The binder covers a mostly helical surface on a death-on-curing family toxin, part of a type II toxin-antitoxin system from Euryarchaeota. Exposed isoleucine, leucine and methionine side chains lie here among charged residues, with a tyrosine to one side. The starting design is a 72-residue minibinder that meets this surface with its N-terminal loop, its third and fourth helices and its C-terminal tail. All structures and all shifts in binding described here are predictions, not measurements.

Target sequence: MSKKRITVDEIMEMHEEIIERYGGESGILNRGELEFIVDQVNYTRKSIFWKAAIILRGITCGHPFLDGNKRTALEAADTFLRIHGYRISANDREKIEFILDLAMHGKELDEIVEWLKKNTEKL

Starting binder: MSGDISGSVEQAIELAEKYNMSENILEQLKILKEKGGEKLANKVAKLTIKEVRSRDDIPEEDKVKLLAANLR

Predicted complex (target, then binder):
């Protein structure tokens, strides 16, 4: 069975829902950044954790959206993992602290992958 | 949608007062409410993370609300 790919349009839909639910200003600053992220995720031979890390770092630190980047990053990564039979298992505080720390200080991809491995469980 | 993580700057101010969090956090939250801005939100997040980690007297639900106020 072929694994489902994530698309730019799906991430943009998640962003729209996030802004609608939590507030903030809707809009995209750099669609090209989203396209790059999706291309890396869809066309590299890397683990699903590496791919989820690309989503997390790319959206959080690359700021493709005007607002809601942190929440969109978490939702997109979790959605990608769920498509592949996994979910982020960290509780809400752990997720928030991680994404805030990523946004403020950055992280190497390997560090994000290690966090995901410890904080992901099979569905 | 993965979980429902809610929290507003107004809620965070109320909780910071309720739990007598540091004066610096309360002052920065009030400025964040008036002026907004991602850079200020990130600064307040850094302070808030440090304090909630040290406070065993703050319930987990309220820690989440304090931190979520800075998700933008």
């Amino acid at each position: 069975m072929s694994k489902k790919r994530i698309t730019v349009d799906e991430i943009m839909e998640m962003h729209e829902e996030i802004i609608e639910r939590y507030g903030g200003e809707s809009g995209i600053l750099n669609r090209g950044e989203l396209e790059f992220i999706v291309d890396q995720v869809n066309y590299t031979r890397k683990s699903i954790f590496w791919k989820a890390a690309i989503i997390l770092r790319g959206i959080t630190c690359g700021h493709p959206f005007l607002d809601g980047n942190k929440r969109t990053a978490l939702e997109a990564a979790d959605t990608f993992l769920r498509i592949h039979g996994y979910r982020i298992s960290a509780n809400d505080r752990e997720k928030i602290e991680f994404i805030l720390d990523l946004a403020m200080h950055g992280k190497e991809l390997d560090e994000i992958v290690e966090w995901l491995k410890k904080n992901t469980e099979k569905l | 949608m993965s979980g429902d993580i809610s929290g507003s700057v107004e809620q965070a101010i109320e909780l910071a007062e309720k739990y007598n969090m540091s004066e610096n956090i309360l002052e920065q939250l009030k400025i964040l409410k008036e002026k907004g801005g991602e850079k200020l939100a990130n600064k307040v997040a850094k302070l808030t993370i440090k304090e909630v980690r040290s406070r065993d007297d703050i319930p987990e639900e309220d820690k989440v609300k304090l931190l979520a106020a800075n998700l933008r």

Each candidate is built on the best design so far, called the template, and is compared with it. The starting binder is the first template.

The E38->Y change, in the binder's third helix, is predicted to be neutral for binding. The glutamate forms a hydrogen bond with target H63 and a salt bridge with target K70, whereas tyrosine simply rests against H63. Elsewhere, binder S2 gains a hydrogen bond to target E75, and binder I5 comes against target K95. These gains may offset the loss, or the glutamate's bonds may be worth little. The template keeps E38.

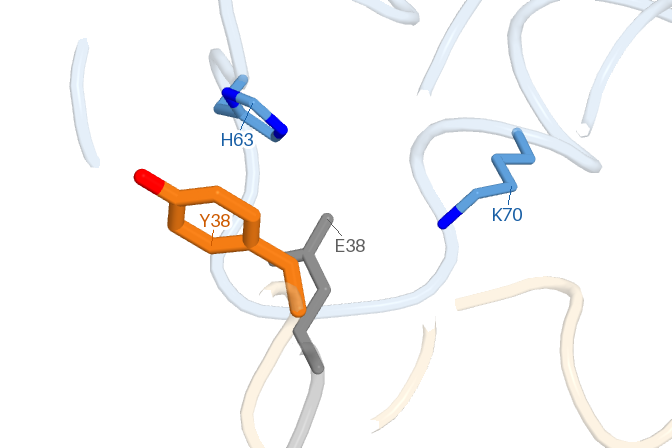
Binder E38->Y beside target H63 and K70, with the old side chain in gray, the new one in orange and target residues in blue. Dashes in these pictures mark polar contacts in a single prediction; a bond that most other predictions lack is treated as absent in the text.

If we introduce S2->R in the binder's N-terminal loop, predicted binding holds steady. Serine lies against target D78 and hydrogen-bonds to target K95, with a backbone hydrogen bond to target E75. Arginine gives these up and only grazes target D92 and K95. The serine's polar contacts therefore seem dispensable, perhaps because water serves these exposed groups about as well. The change is not kept.

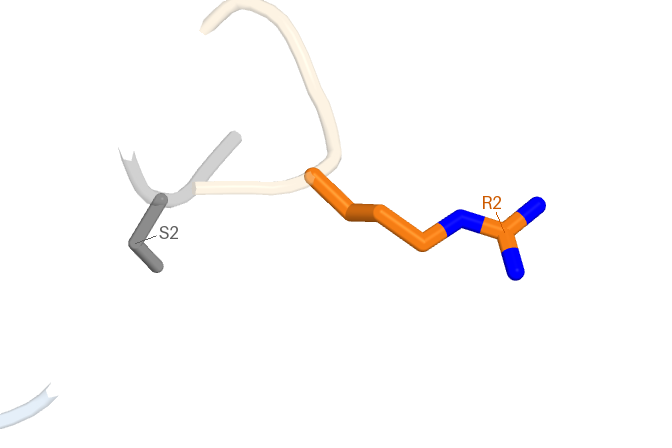
Binder S2->R, with the old binder overlaid on the new pose and no target residue near enough to draw.

E38->P yields a binder that is expected to grip the target about as firmly as the template does. Proline cannot replace the glutamate's bonds to target H63 and K70, and it finds no lasting contact of its own. Binder S2 again gains a hydrogen bond to target E75. Tolerance of such a different side chain suggests that position 38 carries little of the interface. The template stands.

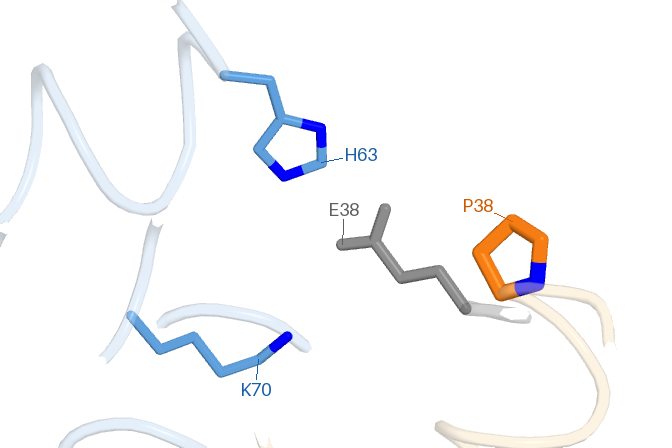
Binder E38->P with target H63 and K70.

Made together in the binder, I5->L and E38->D leave predicted binding much as it is. In the N-terminal loop, I5 sits against target D92 and I96 and makes a backbone hydrogen bond to target R71, while the leucine in this candidate only brushes target Y22. The shorter aspartate at 38 holds neither H63 nor K70 of the target. Binder S2 loses its backbone bond to target E75 and binder L67 leaves target I96, though binder N70 now meets target L100. The contacts do not explain why so much loss costs so little. Neither change is adopted from this candidate.

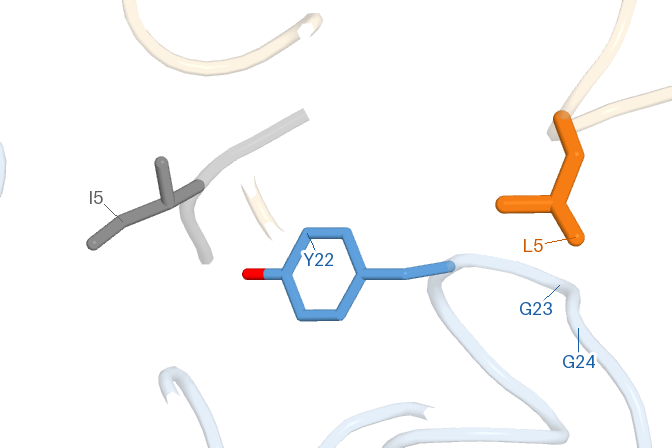
Binder I5->L near target Y22, G23 and G24, with the old binder overlaid on the new pose.

With I5->L and K46->E, the binder's modelled engagement with the target intensifies. This time the leucine keeps the isoleucine's contacts with target D92, I96 and R71, and it also reaches target Y22. In the third helix, K46 lies against target M104, whereas glutamate only skims M104 and H105. Binder D4 gains a backbone hydrogen bond to target D92 and binder N70 meets target L100, while binder E38 loses its salt bridge. A better seated loop could explain the gain, as could the charge reversal at 46, but neither change is tested alone. Both enter the template.

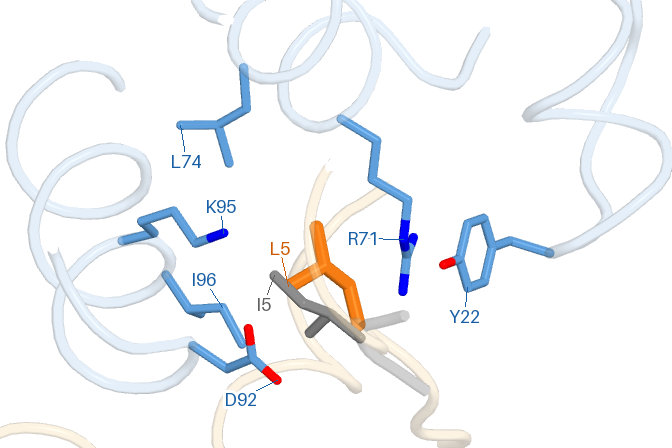
Binder I5->L among target Y22, R71, L74, D92, K95 and I96.

In this model, N70->L in the fourth helix appears to leave the binder better at binding the target. Asparagine and leucine both lie against target L100, so the likely difference is the chemistry of that contact. A polar amide is costly to shield from water, whereas leucine against leucine buries nonpolar surface on both sides. Binder E38 also recovers its salt bridge to target K70, and binder L67 loses touch with target I96. L70 is carried forward.

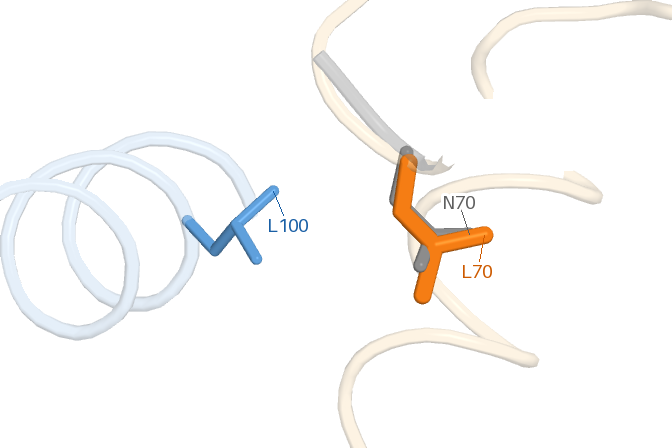
Binder N70->L with target L100.

The L67->I change, also in the binder's fourth helix, is predicted to hurt binding. Leucine spans target R93, E97 and L100. Isoleucine keeps R93 and picks up I96, but no longer reaches E97 or L100. The side chains are equal in size and similarly nonpolar, so shape is the probable cause, with branching next to the backbone placing the bulk less usefully. The template keeps L67.

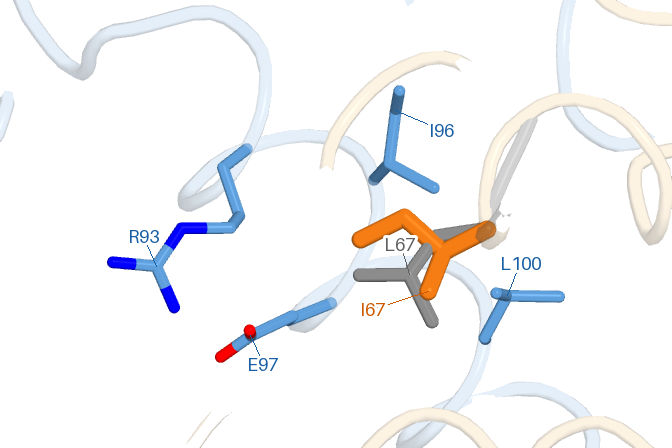
Binder L67->I with target R93, I96, E97 and L100.

If we introduce K63->A and L70->K in the fourth helix, the prediction is much looser binding. Alanine at 63 still touches target R93 and removes a positive charge from beside it, which would ordinarily seem favorable. At binder position 70, close packing on target L100 gives way to a lysine that only grazes L100 and the target's own K70. Binder I49 also loses target E97, and binder L67 loses target L100. A charge on this nonpolar patch is the likelier culprit, given the earlier gain from leucine, but the effects cannot be separated. Both changes are dropped.

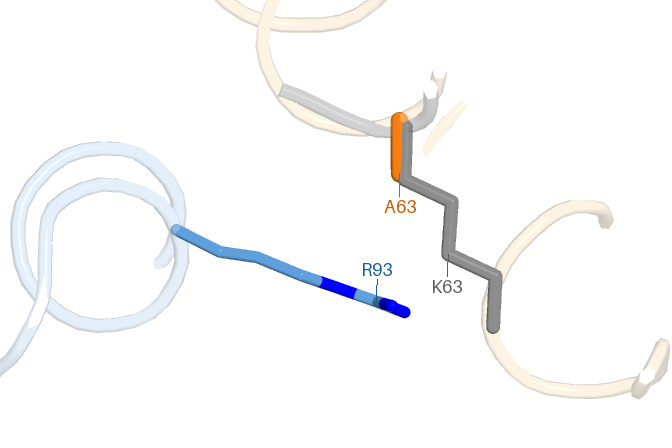
Binder K63->A with target R93.

A68->W, in the fourth helix, yields a binder that is predicted to grip the target less firmly than the template. Tryptophan keeps the backbone hydrogen bond to target R71 and adds packing against R71 and I96. Binder L67, L71 and R72 gain contacts with target I96, I99 and N69, respectively. However, binder L5 loses its hold on target R71, D92 and I96. The large ring seems to take space that the N-terminal loop uses to better effect. A68 stays.

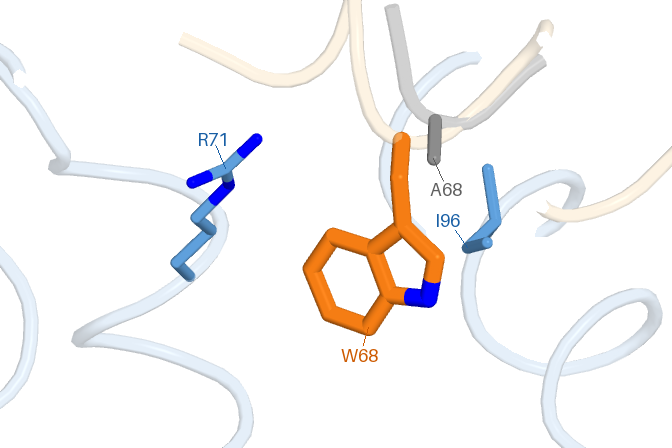
Binder A68->W with target R71 and I96.

In the binder's N-terminal loop, S6->E strengthens computed binding to the target. Serine and glutamate both rest against target Y22, and nothing else is gained or lost, so the contacts do not account for the result. A longer-range attraction to nearby target R71 is one possibility. E6 joins the template.

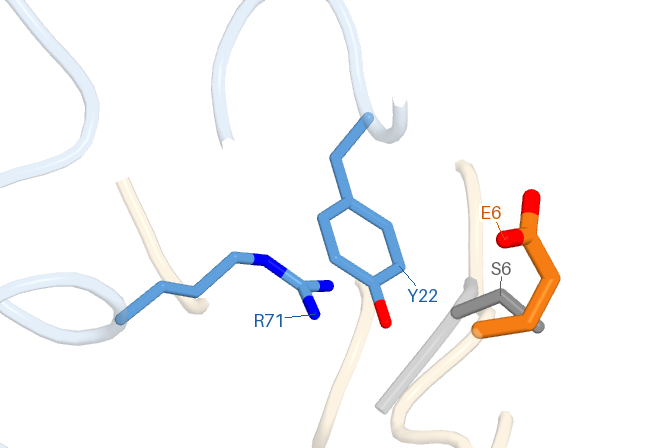
Binder S6->E with target Y22 and R71.

With E6->V and V64->Y, the binder's predicted engagement with the target fades sharply. Valine at 6 still meets target Y22, but without the negative charge. In the fourth helix, tyrosine at 64 keeps the valine's contacts with target D92 and R93 and extends onto I96. Binder L5 again loses target R71, D92 and I96, as it does with A68->W. The resemblance suggests crowding by the aromatic ring, although the change right beside L5 could also unsettle the loop. Neither is kept.

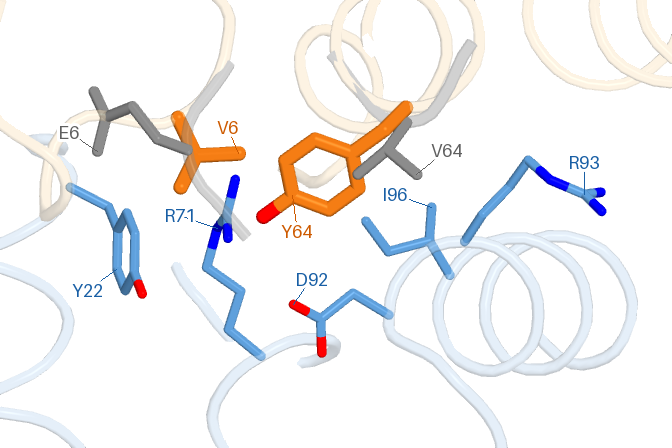
Binder V64->Y and E6->V with target Y22, R71, D92, R93 and I96.

In this model, E60->L in the fourth helix appears to leave the binder far worse at binding the target. Glutamate lies along target R93 and forms a salt bridge with it. Leucine preserves the packing but cannot pair with the charge, and binder V64 slips off target D92. This salt bridge thus seems to matter much more than the one at binder position 38, perhaps because it also offsets the positive charge of binder K63 next to target R93. The template keeps E60.

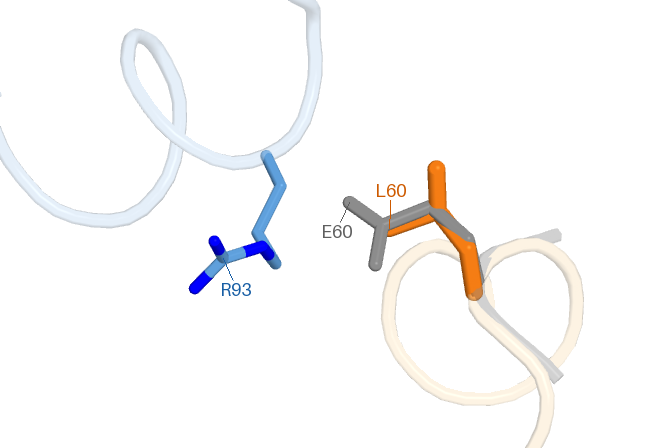
Binder E60->L with target R93.

The L71->W change, in the binder's C-terminal tail, is predicted to hurt binding badly. Leucine nestles among target K70, R71, I96 and L100. Tryptophan touches all of these, reaches target L74 and I99, and makes a backbone hydrogen bond to R71, while binder L67 loses target L100. The contacts alone do not explain so large a drop. The site may be sized for leucine, so that a rigid ring strains the packing around it. L71 stays.

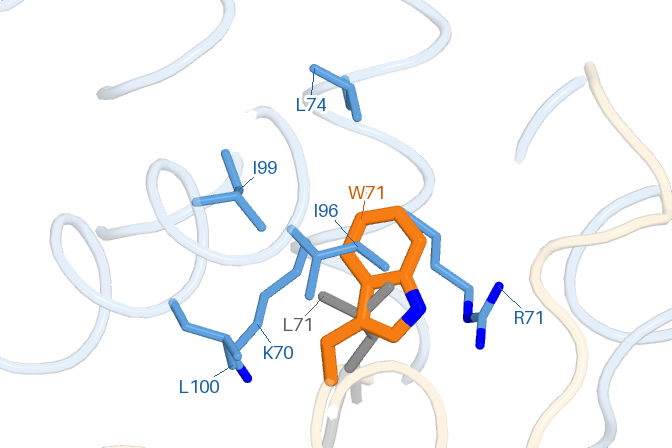
Binder L71->W among target K70, R71, L74, I96, I99 and L100.

If we introduce A68->V in the binder, we see much looser binding in the model. Valine gains contact with target I96 but loses the backbone hydrogen bond that alanine makes to target R71. Tryptophan, which retains that bond, does less harm at this position despite its size. A plausible reading is that the backbone needs to approach R71 closely, and that alanine allows this without crowding its neighbors. The template is unchanged.

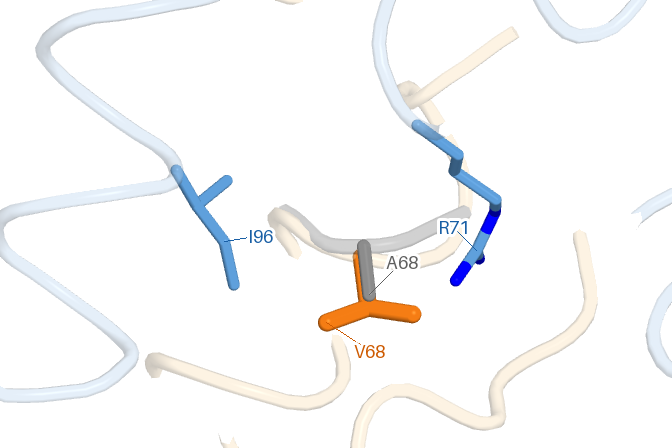
Binder A68->V with target R71 and I96.

N42->L, in the third helix, yields a binder that is expected to grip the target more firmly than the template. Asparagine touches target M104, while leucine covers both M104 and A103. As at binder position 70, replacing an amide with a hydrocarbon side chain probably suits the nonpolar surface opposite. Binder L5 also gains a backbone hydrogen bond to target Y22. Binder L67 loses target L100, which suggests that this contact is not essential in itself. L42 is carried forward.

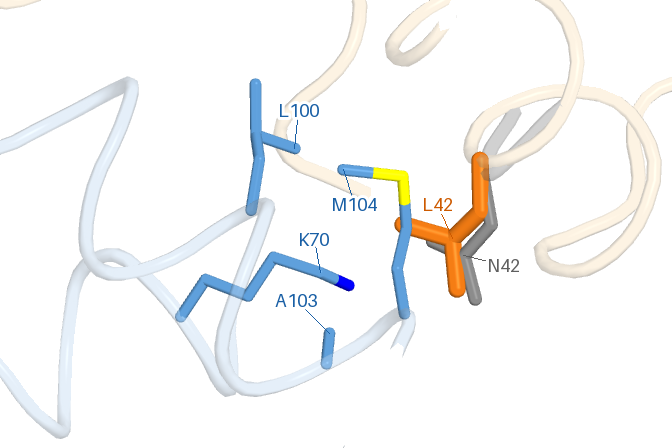
Binder N42->L with target K70, L100, A103 and M104.

Combined in the binder's N-terminal loop, M1->A and E6->R leave predicted binding about where it is. Residue 1 only skims target E75, D78 and R82, whether it is methionine or alanine. In the present template E6 has just a glancing contact with target Y22, whereas arginine settles against Y22 and hydrogen-bonds to the backbone of target R21. It also brings a positive charge close to R21, and binder D4 loses its salt bridge to that residue. Gains and losses may cancel, and neither change is adopted.

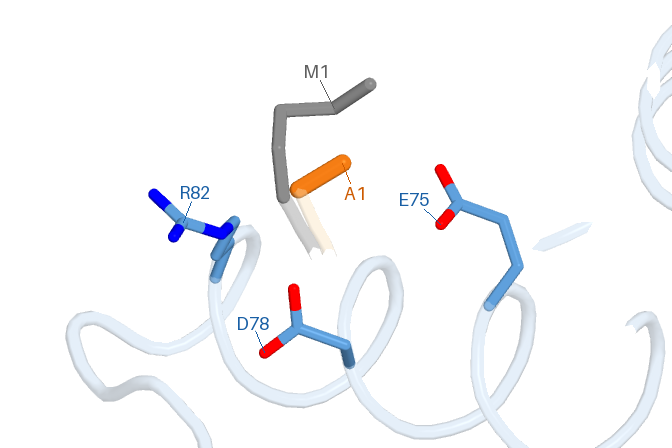
Binder M1->A with target E75, D78 and R82.

The best design overall carries I5->L, S6->E, N42->L, K46->E and N70->L. It is predicted to bind far better than the starting binder, and its interface is modelled with confidence.

Final binder: MSGDLEGSVEQAIELAEKYNMSENILEQLKILKEKGGEKLALKVAELTIKEVRSRDDIPEEDKVKLLAALLR

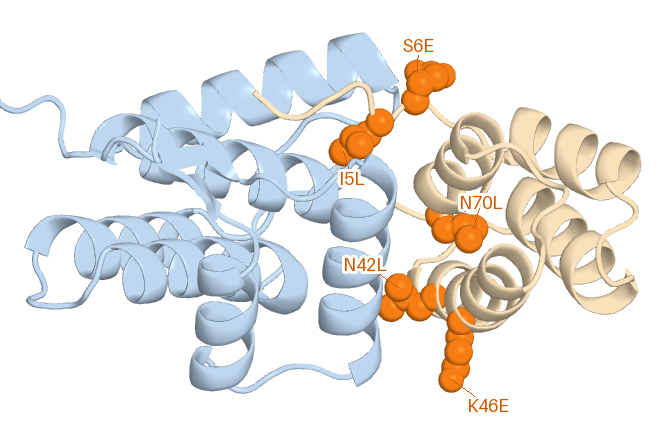
The whole final complex, with the target in pale blue, the binder in pale orange and the side chains that differ from the start as orange spheres.

On this target, the predictions favor medium-sized nonpolar side chains over the patch formed by I96, L100, A103 and M104. Leucine does better than asparagine at binder positions 42 and 70, better than isoleucine at 67 and better than tryptophan at 71. They also favor glutamate at binder position 60 to pair with target R93, and alanine at 68, where the backbone bonds to target R71. In the N-terminal loop, the preferred arrangement seats binder L5 against target Y22, D92 and I96, although its benefit is seen only together with E46. Glutamate is preferred to serine at binder position 6, where arginine also appears tolerable, and positions 1, 2 and 38 accept the changes tried with little predicted effect.

The predictions argue against removing the acid opposite target R93 and against enlarging binder residues 68 or 71. Paired changes add less certain warnings against an aromatic ring at binder position 64 and a positive charge at 70. Around target I96, added bulk repeatedly brings new contacts yet weaker predicted binding, so the side chains to favor there are compact ones that leave room for the binder's N-terminal loop.